Changes to a nanobody modelled against a GntR family protein

The target is a regulatory GntR family protein from Microbispora fusca, possibly a single domain of it.

Target sequence: MATNTAGMAPFERIAEDLRQRIRSGALQKGDKLPSYRDLANTHNVAPMTAQKAVQLLVSEGLAVSRSPLGSFVSESWETAKAPVTVEQLASELATLRERVERLEGRLP

Starting nanobody: EVQLVESGGGQVETGGSLRLSCQASGSISRFNAMAWFRQRPGKEREFVATILIKDGSTTYGSSVKGRFTISRDNAKSTVYLQMNSLKPEDTAVYYCYAATKYYGSWGQGTQVTVSS

This is the structural model for those sequences.
Amino acid sequence: MATNTAGMAPFERIAEDLRQRIRSGALQKGDKLPSYRDLANTHNVAPMTAQKAVQLLVSEGLAVSRSPLGSFVSESWETAKAPVTVEQLASELATLRERVERLEGRLP
Amino acid sequence: EVQLVESGGGQVETGGSLRLSCQASGSISRFNAMAWFRQRPGKEREFVATILIKDGSTTYGSSVKGRFTISRDNAKSTVYLQMNSLKPEDTAVYYCYAATKYYGSWGQGTQVTVSS
């Protein structure tokens, strides 16, 4: 996918590339992902940046880490949901709290 | 590397049909999968359909399942997307995608516009 990379960190671009390979089926359930070294070389980044990209996929449920063997496509990636960040949860809780307080008459 | 050239886009009324084609510059047997993605106005690029080259099995995005059919012709190095019962929500640039475990390649995209 020609990804809109404006504002996207390098690890986010790498994650998006891998995500599309998983979603298209080019990487199948249980397949080993390219190594951090291979990803780093392909994208001309440090290995730590490639590691961050793979960890993003793990947090999304698209991949699983099986140290020291590597990272693999999740067996259940089709049902994976994007993780909710602490900041997102805090924002939604604040909004919900405000609505409840209005309904209870504690705020104008 | 491999070049992917989409064609068949255009303007069509709600309920109409279009067939998109994607021709690869070389044999498609080298790929694990070929797929269609689309980018609707103001949205991120999203998955539409895929065909696994080895066995021909297909998978569809939920919003197009039952209406779109992906197919291939190995001899012509071409993948097709038959789009039936088109809706205004299907208006997008449609991209052909071909990938192995190690890399993916994108076509230039073809515009599909579905009018009310």
């Amino acid at each position: 996918m020609a990804t809109n990379t404006a504002g996207m960190a390098p690890f986010e671009r790498i994650a998006e590339d891998l995500r599309q390979r998983i979603r298209s089926g080019a990487l199948q359930k249980g397949d080993k992902l390219p190594s951090y070294r291979d990803l780093a070389n392909t994208h001309n980044v440090a290995p730590m940046t490639a590691q961050k990209a793979v960890q993003l996929l793990v947090s999304e449920g698209l991949a699983v880490s099986r140290s020291p063997l590597g990272s693999f496509v999740s067996e259940s990636w089709e049902t994976a949901k994007a993780p909710v960040t602490v900041e997102q949860l805090a924002s939604e809780l604040a909004t919900l709290r405000e609505r409840v307080e209005r309904l209870e008459g504690r705020l104008p | 590397e491999v070049q992917l050239v989409e064609s068949g886009g255009g303007q069509v009324e709600t309920g109409g049909s279009l067939r998109l084609s994607c021709q690869a510059s070389g044999s498609i047997s080298r790929f694990n999968a070929m797929a269609w993605f689309r980018q609707r106005p103001g949205k991120e690029r999203e998955f539409v359909a895929t065909i696994l080259i080895k066995d021909g099995s297909t998978t569809y995005g939920s919003s197009v399942k039952g209406r779109f059919t992906i197919s291939r012709d190995n001899a012509k190095s071409t993948v097709y997307l038959q789009m039936n019962s088109l809706k205004p929500e299907d208006t997008a640039v449609y991209y052909c995608y071909a990938a192995t475990k190690y890399y993916g390649s994108w076509g230039q995209g073809t515009q599909v516009t579905v009018s009310s």

The site comprises a helical face of the target bearing D17, Q20, R21, R23 and S24, the following loop from G25 to Q28, and residues near the N-terminus and around K32. Both chains are numbered sequentially, without an antibody numbering scheme. All structures and binding effects described here are computed, not measured.

The first round combines A35V in CDR1 with L52Y in CDR2. Binder A35 grazes target S24, and L52 rests on target G25. Predicted binding is greatly reduced, and the complex cannot be placed reliably. Both replacements add bulk near the end of the helix, so crowding by either is plausible.

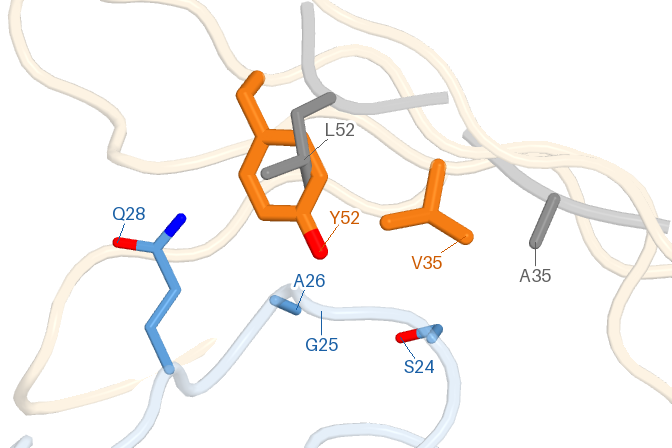
L52Y and A35V beside target S24, G25 and A26, with old side chains in gray, new ones in orange and target residues in blue. The close-ups each come from a single predicted structure, whose polar contacts are dashed; the text goes by what most predictions agree on, which may be fewer bonds.

Round 2 tests Y97R in CDR3, where the tyrosine lies against target Q20 and S24. The change is predicted to be very harmful, leaving no dependable binding mode. A long, positive side chain may be unwelcome so near target R21.

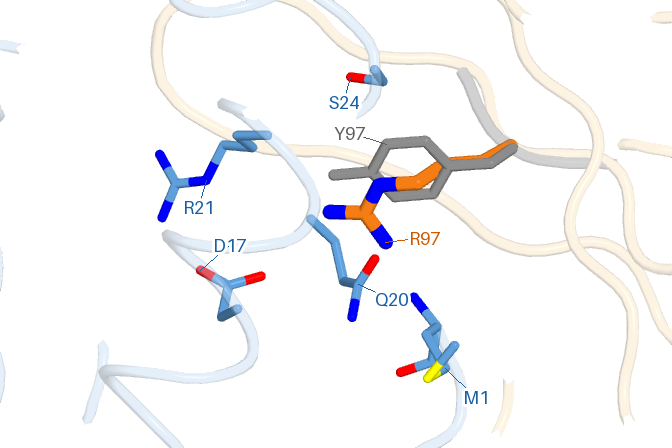
Y97R, superposed on the earlier pose, near target Q20, R21 and S24.

Round 3 replaces the same tyrosine through Y97Q and adds G104R, at a CDR3 glycine that brushes target R21. This variant is expected to be a much weaker binder, and its placement is uncertain. Loss of the ring or the new charge near R21 could be responsible.

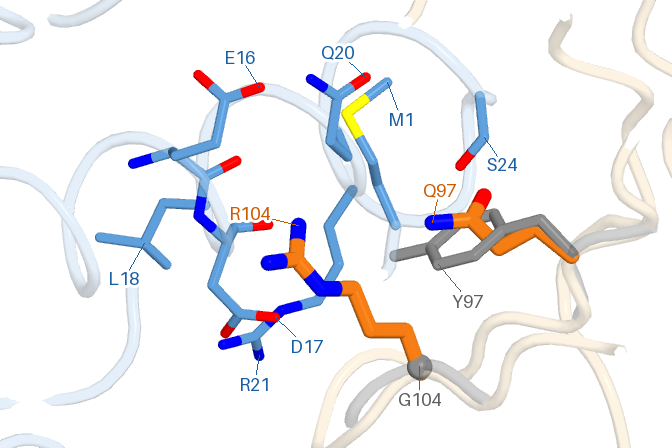
Y97Q and G104R, superposed on the earlier pose, near target D17, Q20, R21 and S24.

In round 4, L52F alters the binder's contact with target G25, while T100S trims a CDR3 residue lightly touching target R21 and A26. The modelled interface deteriorates sharply, with no well-defined arrangement. An aromatic ring may fit poorly at position 52, although neither trial of one isolates it.

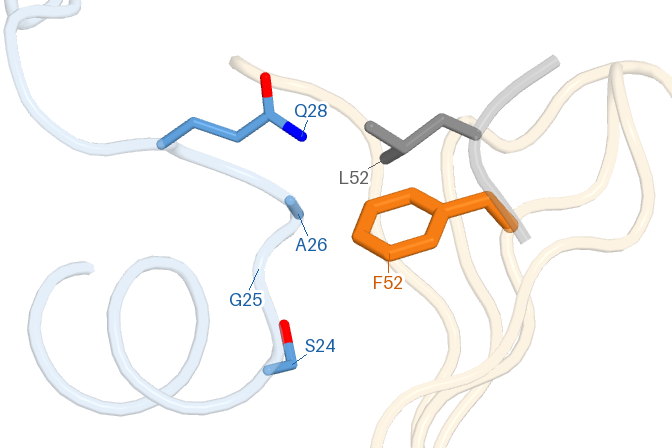
L52F beside target S24, G25, A26 and Q28.

Round 5 puts a small amide against target Q20 and S24 through Y97N. Predicted binding is essentially unchanged, and the starting design is kept. N97 only skims S24, but binder F37 now packs against S24 and binder A99 against R21. These contacts may compensate for the missing ring.

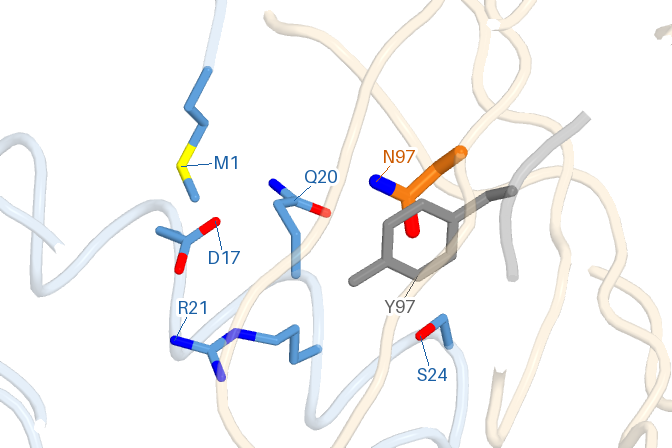
Y97N near target Q20, R21 and S24.

Round 6 makes N32W in CDR1, where the asparagine sits against target A26 and hydrogen-bonds to its backbone. This is computed to be strongly unfavorable, and no trustworthy complex emerges. Tryptophan is probably too large to reproduce that close polar contact.

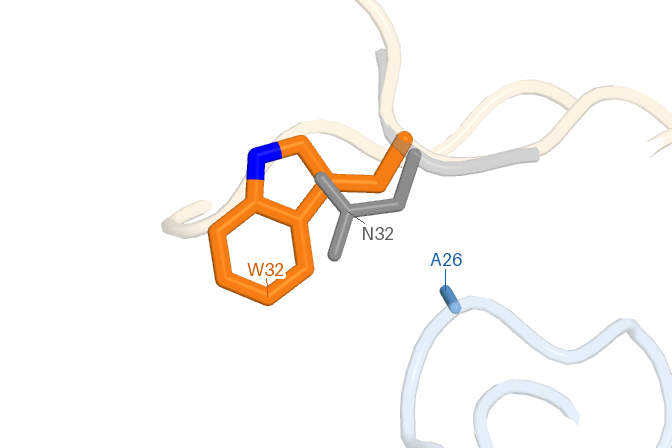
N32W, superposed on the earlier pose, beside target A26.

The neighboring binder alanine, nestled against target S24 and A26, is changed by A33N in round 7. Predicted binding is much reduced, with the nanobody's position unresolved. The space may suit a methyl group but not a larger, polar amide.

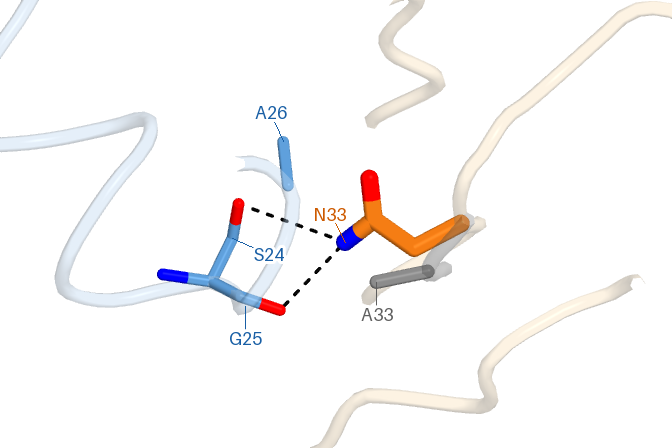
A33N beside target S24, G25 and A26.

Round 8 tries L52I, moving the branch point of the side chain that covers target G25. The change is predicted to be harmless but offers no clear gain, and is not kept. I52 retains the G25 contact, while binder Y97 gains packing against target R21 and a hydrogen bond to its backbone. Either aliphatic isomer seems able to cover the glycine.

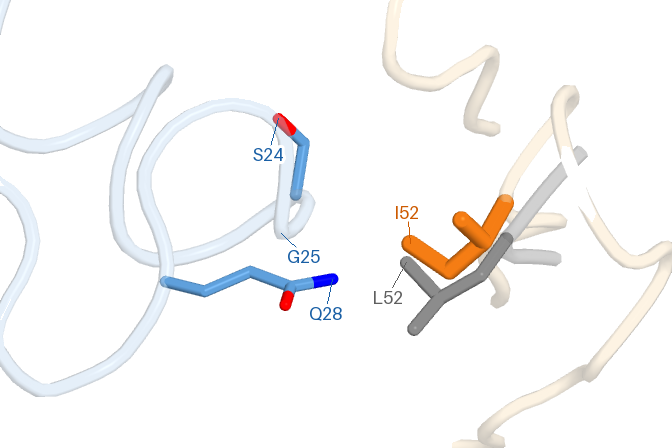
L52I near target S24, G25 and Q28.

Round 9 pairs Y97H, at the contact with target Q20 and S24, with G104V, at the edge of target R21. The modelled interface improves, and this becomes the best design so far. H97 packs against Q20, R21 and S24 and hydrogen-bonds to S24, while V104 lightly meets D17 and R21. The F37 and A99 contacts seen with Y97N return. A compact ring that can also bond to serine plausibly suits this spot, but the contributions of the two changes cannot be separated.

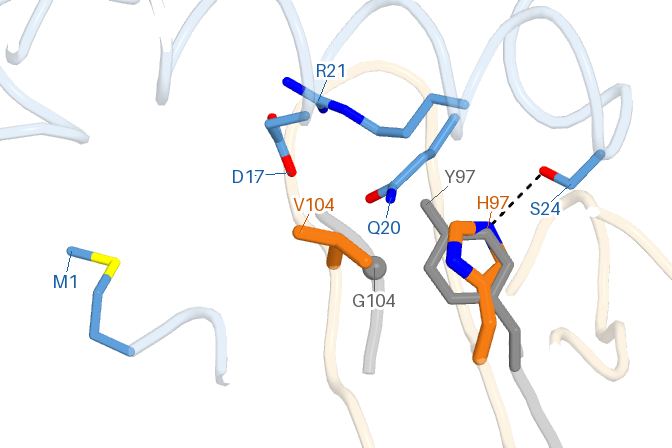
Y97H and G104V near target D17, Q20, R21 and S24.

With both carried forward, round 10 tests A33G, removing the binder methyl group that rests on target A26. A far weaker binder is expected, and no convincing pose is found. Glycine gives up packing and may loosen CDR1. Together with A33N, this suggests a narrow size preference.

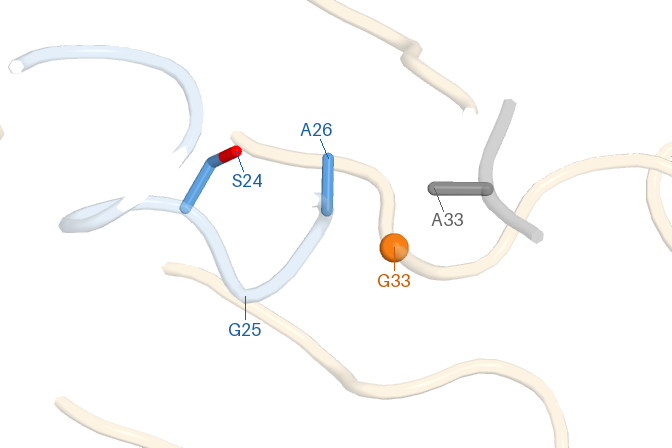
A33G beside target S24, G25 and A26.

Round 11 combines T59W, at a CDR2 residue just reaching target R23, with K101V in CDR3. The lysine lies on target L27, forms a salt bridge with D31 and bonds through its own backbone to R21. The pair is computed to be highly unfavorable. W59 gains a hydrogen bond to the R23 backbone and packs on S24 and G25, and V101 keeps the R21 and L27 contacts. However, the salt bridge disappears, the nanobody shifts, and binder Y102 loses its backbone bond to R21. The added contacts apparently do not offset this disruption, which may involve either change.

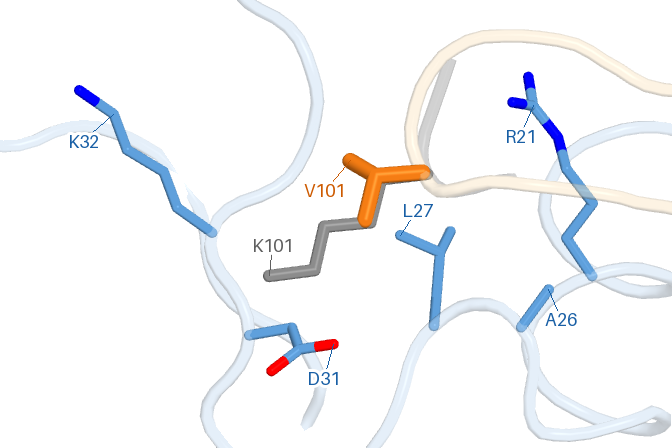
K101V near target R21, L27, D31 and K32.

Round 12 introduces T100N, where the threonine makes only glancing contact with target R21 and A26. It is predicted to be helpful and joins the best design so far. The backbone of N100 now hydrogen-bonds to R21, while that of binder Y102 no longer does. Binder K101 trades its D31 salt bridge for a hydrogen bond to the target K32 backbone. Since the new bond at position 100 uses the main chain, asparagine may act by favoring a different loop shape.

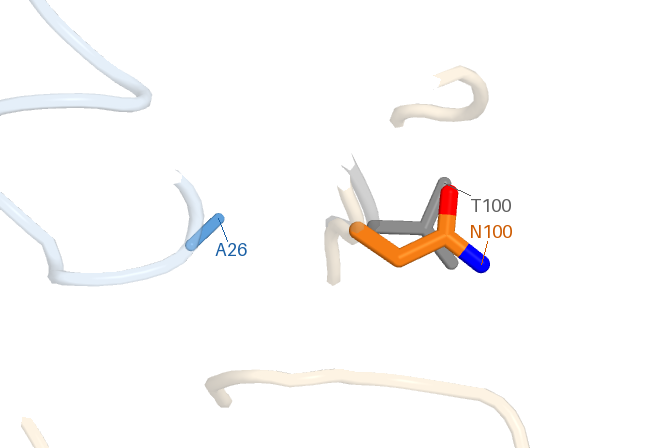
T100N near target A26.

Round 13 makes T50A and V104A. Binder T50, in CDR2, packs on target S24 and hydrogen-bonds to its backbone, whereas V104 brushes target D17 and R21. Predicted binding is substantially reduced. A50 still touches S24 but cannot form the bond, and binder H97 loses both its packing and its bond there, although Y102 regains its bond to R21. A104 keeps the same light contacts, so weaker anchoring at S24 is the likelier explanation, though T50A is not tested alone.

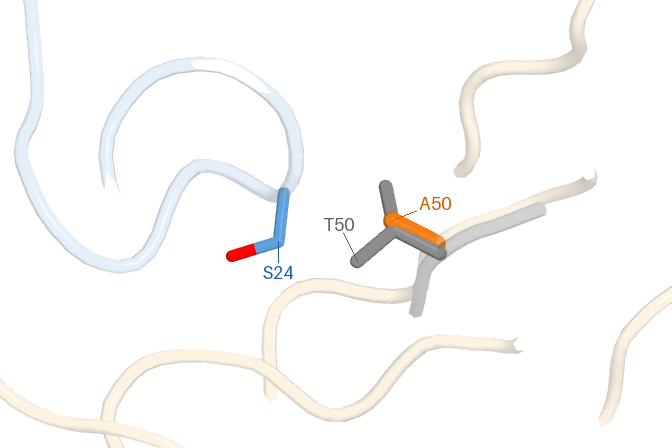
T50A beside target S24.

Round 14 joins A99F to the reversion N100T. Binder A99 lies against target R21, to which the N100 backbone is bonded. The modelled interface deteriorates severely and loses any clear geometry. Threonine supported a defined complex earlier, which casts suspicion on the bulky phenylalanine, but the benefit of asparagine is also surrendered.

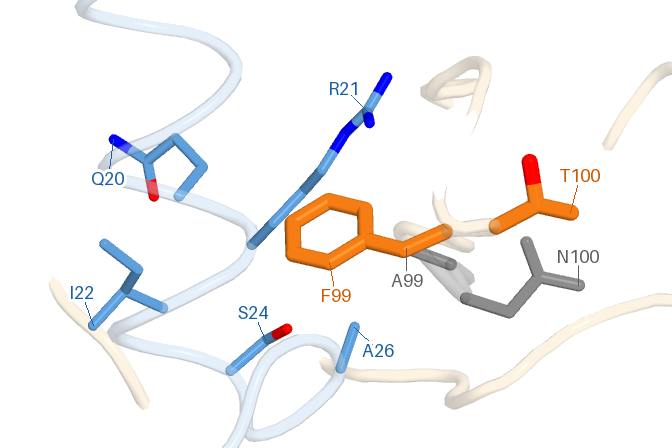
A99F and N100T near target Q20, R21, S24 and A26.

In round 15, T50L replaces the binder's hydrogen-bonding partner for the target S24 backbone, and Y103Q alters a CDR3 residue at the fringe of target R21. The combination is predicted to be very harmful, with no credible docking. Leucine, like alanine, lacks the threonine hydroxyl, although Y103Q may also contribute.

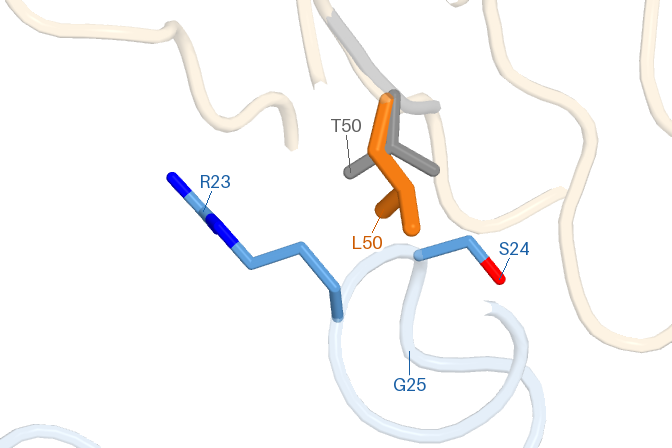
T50L, superposed on the earlier pose, near target R23, S24 and G25.

Round 16 reverses a charge with K101E. The lysine now lies along target L27 and P34 and bonds to the K32 backbone, while its own backbone bonds to R21. The variant is expected to be a much weaker binder, and the complex is poorly determined. Glutamate is shorter, cannot donate a side-chain hydrogen bond to a backbone carbonyl, and may be repelled by target D31.

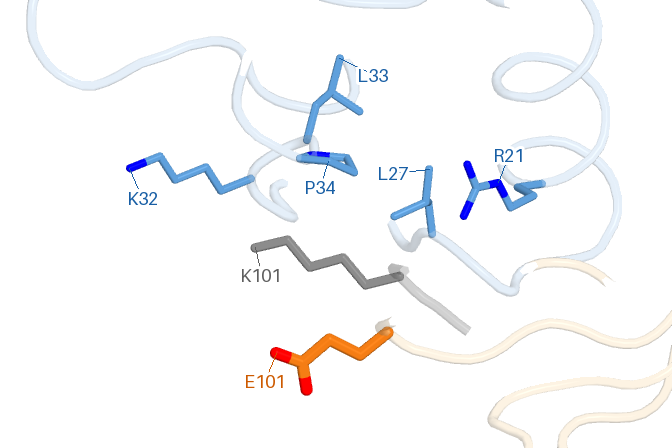
K101E, superposed on the earlier pose, near target R21, L27, K32 and P34.

Round 17 tests N100E at the binder residue whose backbone bonds to target R21. It is computed to be strongly unfavorable, with no reliable pose. The contacts do not explain this, since glutamate retains the backbone and might even attract arginine, but an altered loop shape is possible.

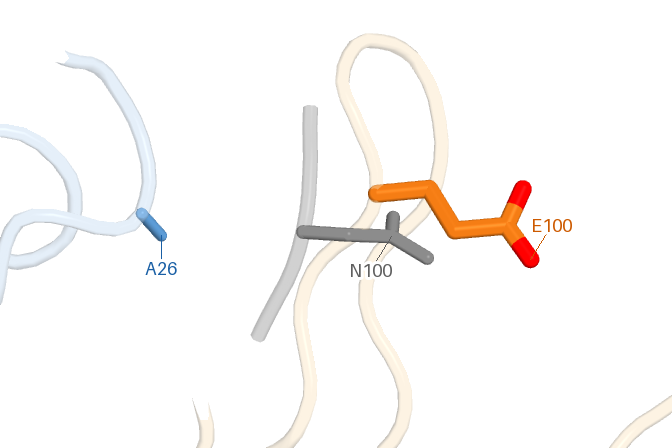
N100E near target A26.

The best design overall is that of round 12, which carries Y97H, T100N and G104V and has a confidently modelled interface. Its predicted binding is greatly improved over the start.

Final nanobody: EVQLVESGGGQVETGGSLRLSCQASGSISRFNAMAWFRQRPGKEREFVATILIKDGSTTYGSSVKGRFTISRDNAKSTVYLQMNSLKPEDTAVYYCHAANKYYVSWGQGTQVTVSS

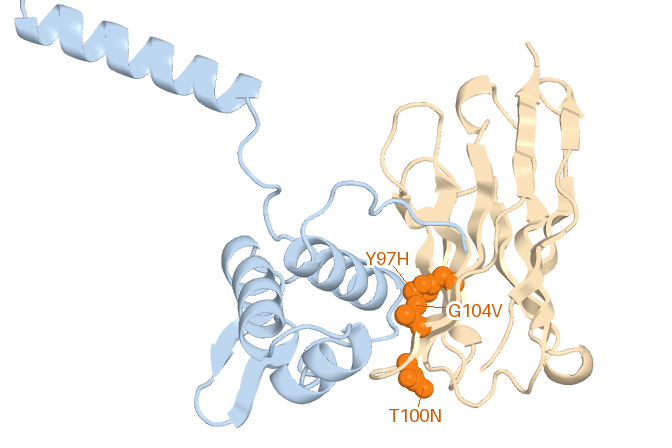
The final complex, with the target in pale blue, the binder in pale orange and side chains that differ from the start as orange spheres.

The predictions favor a binder that fits closely around target R21 and the S24 to A26 turn. At S24, they favor hydrogen bonds from a small hydroxyl side chain at binder position 50 and a compact polar ring at 97, the latter tested together with V104. The turn is best met by asparagine at 32, alanine at 33 and leucine or isoleucine at 52. Target R21 is held by A99 and the CDR3 backbone, with asparagine preferred at 100, while lysine at 101 supplies the length and donor group to reach L27, P34 and K32. Framework F37, F47 and W106 provide aromatic packing along the helix.

The predictions argue against tryptophan at 32, a larger or smaller residue at 33, arginine at 97 and glutamate at 100 or 101. Less certainly, because the evidence comes from paired changes, they also disfavor aromatic rings at 52 or 99 and removal of the hydroxyl at 50.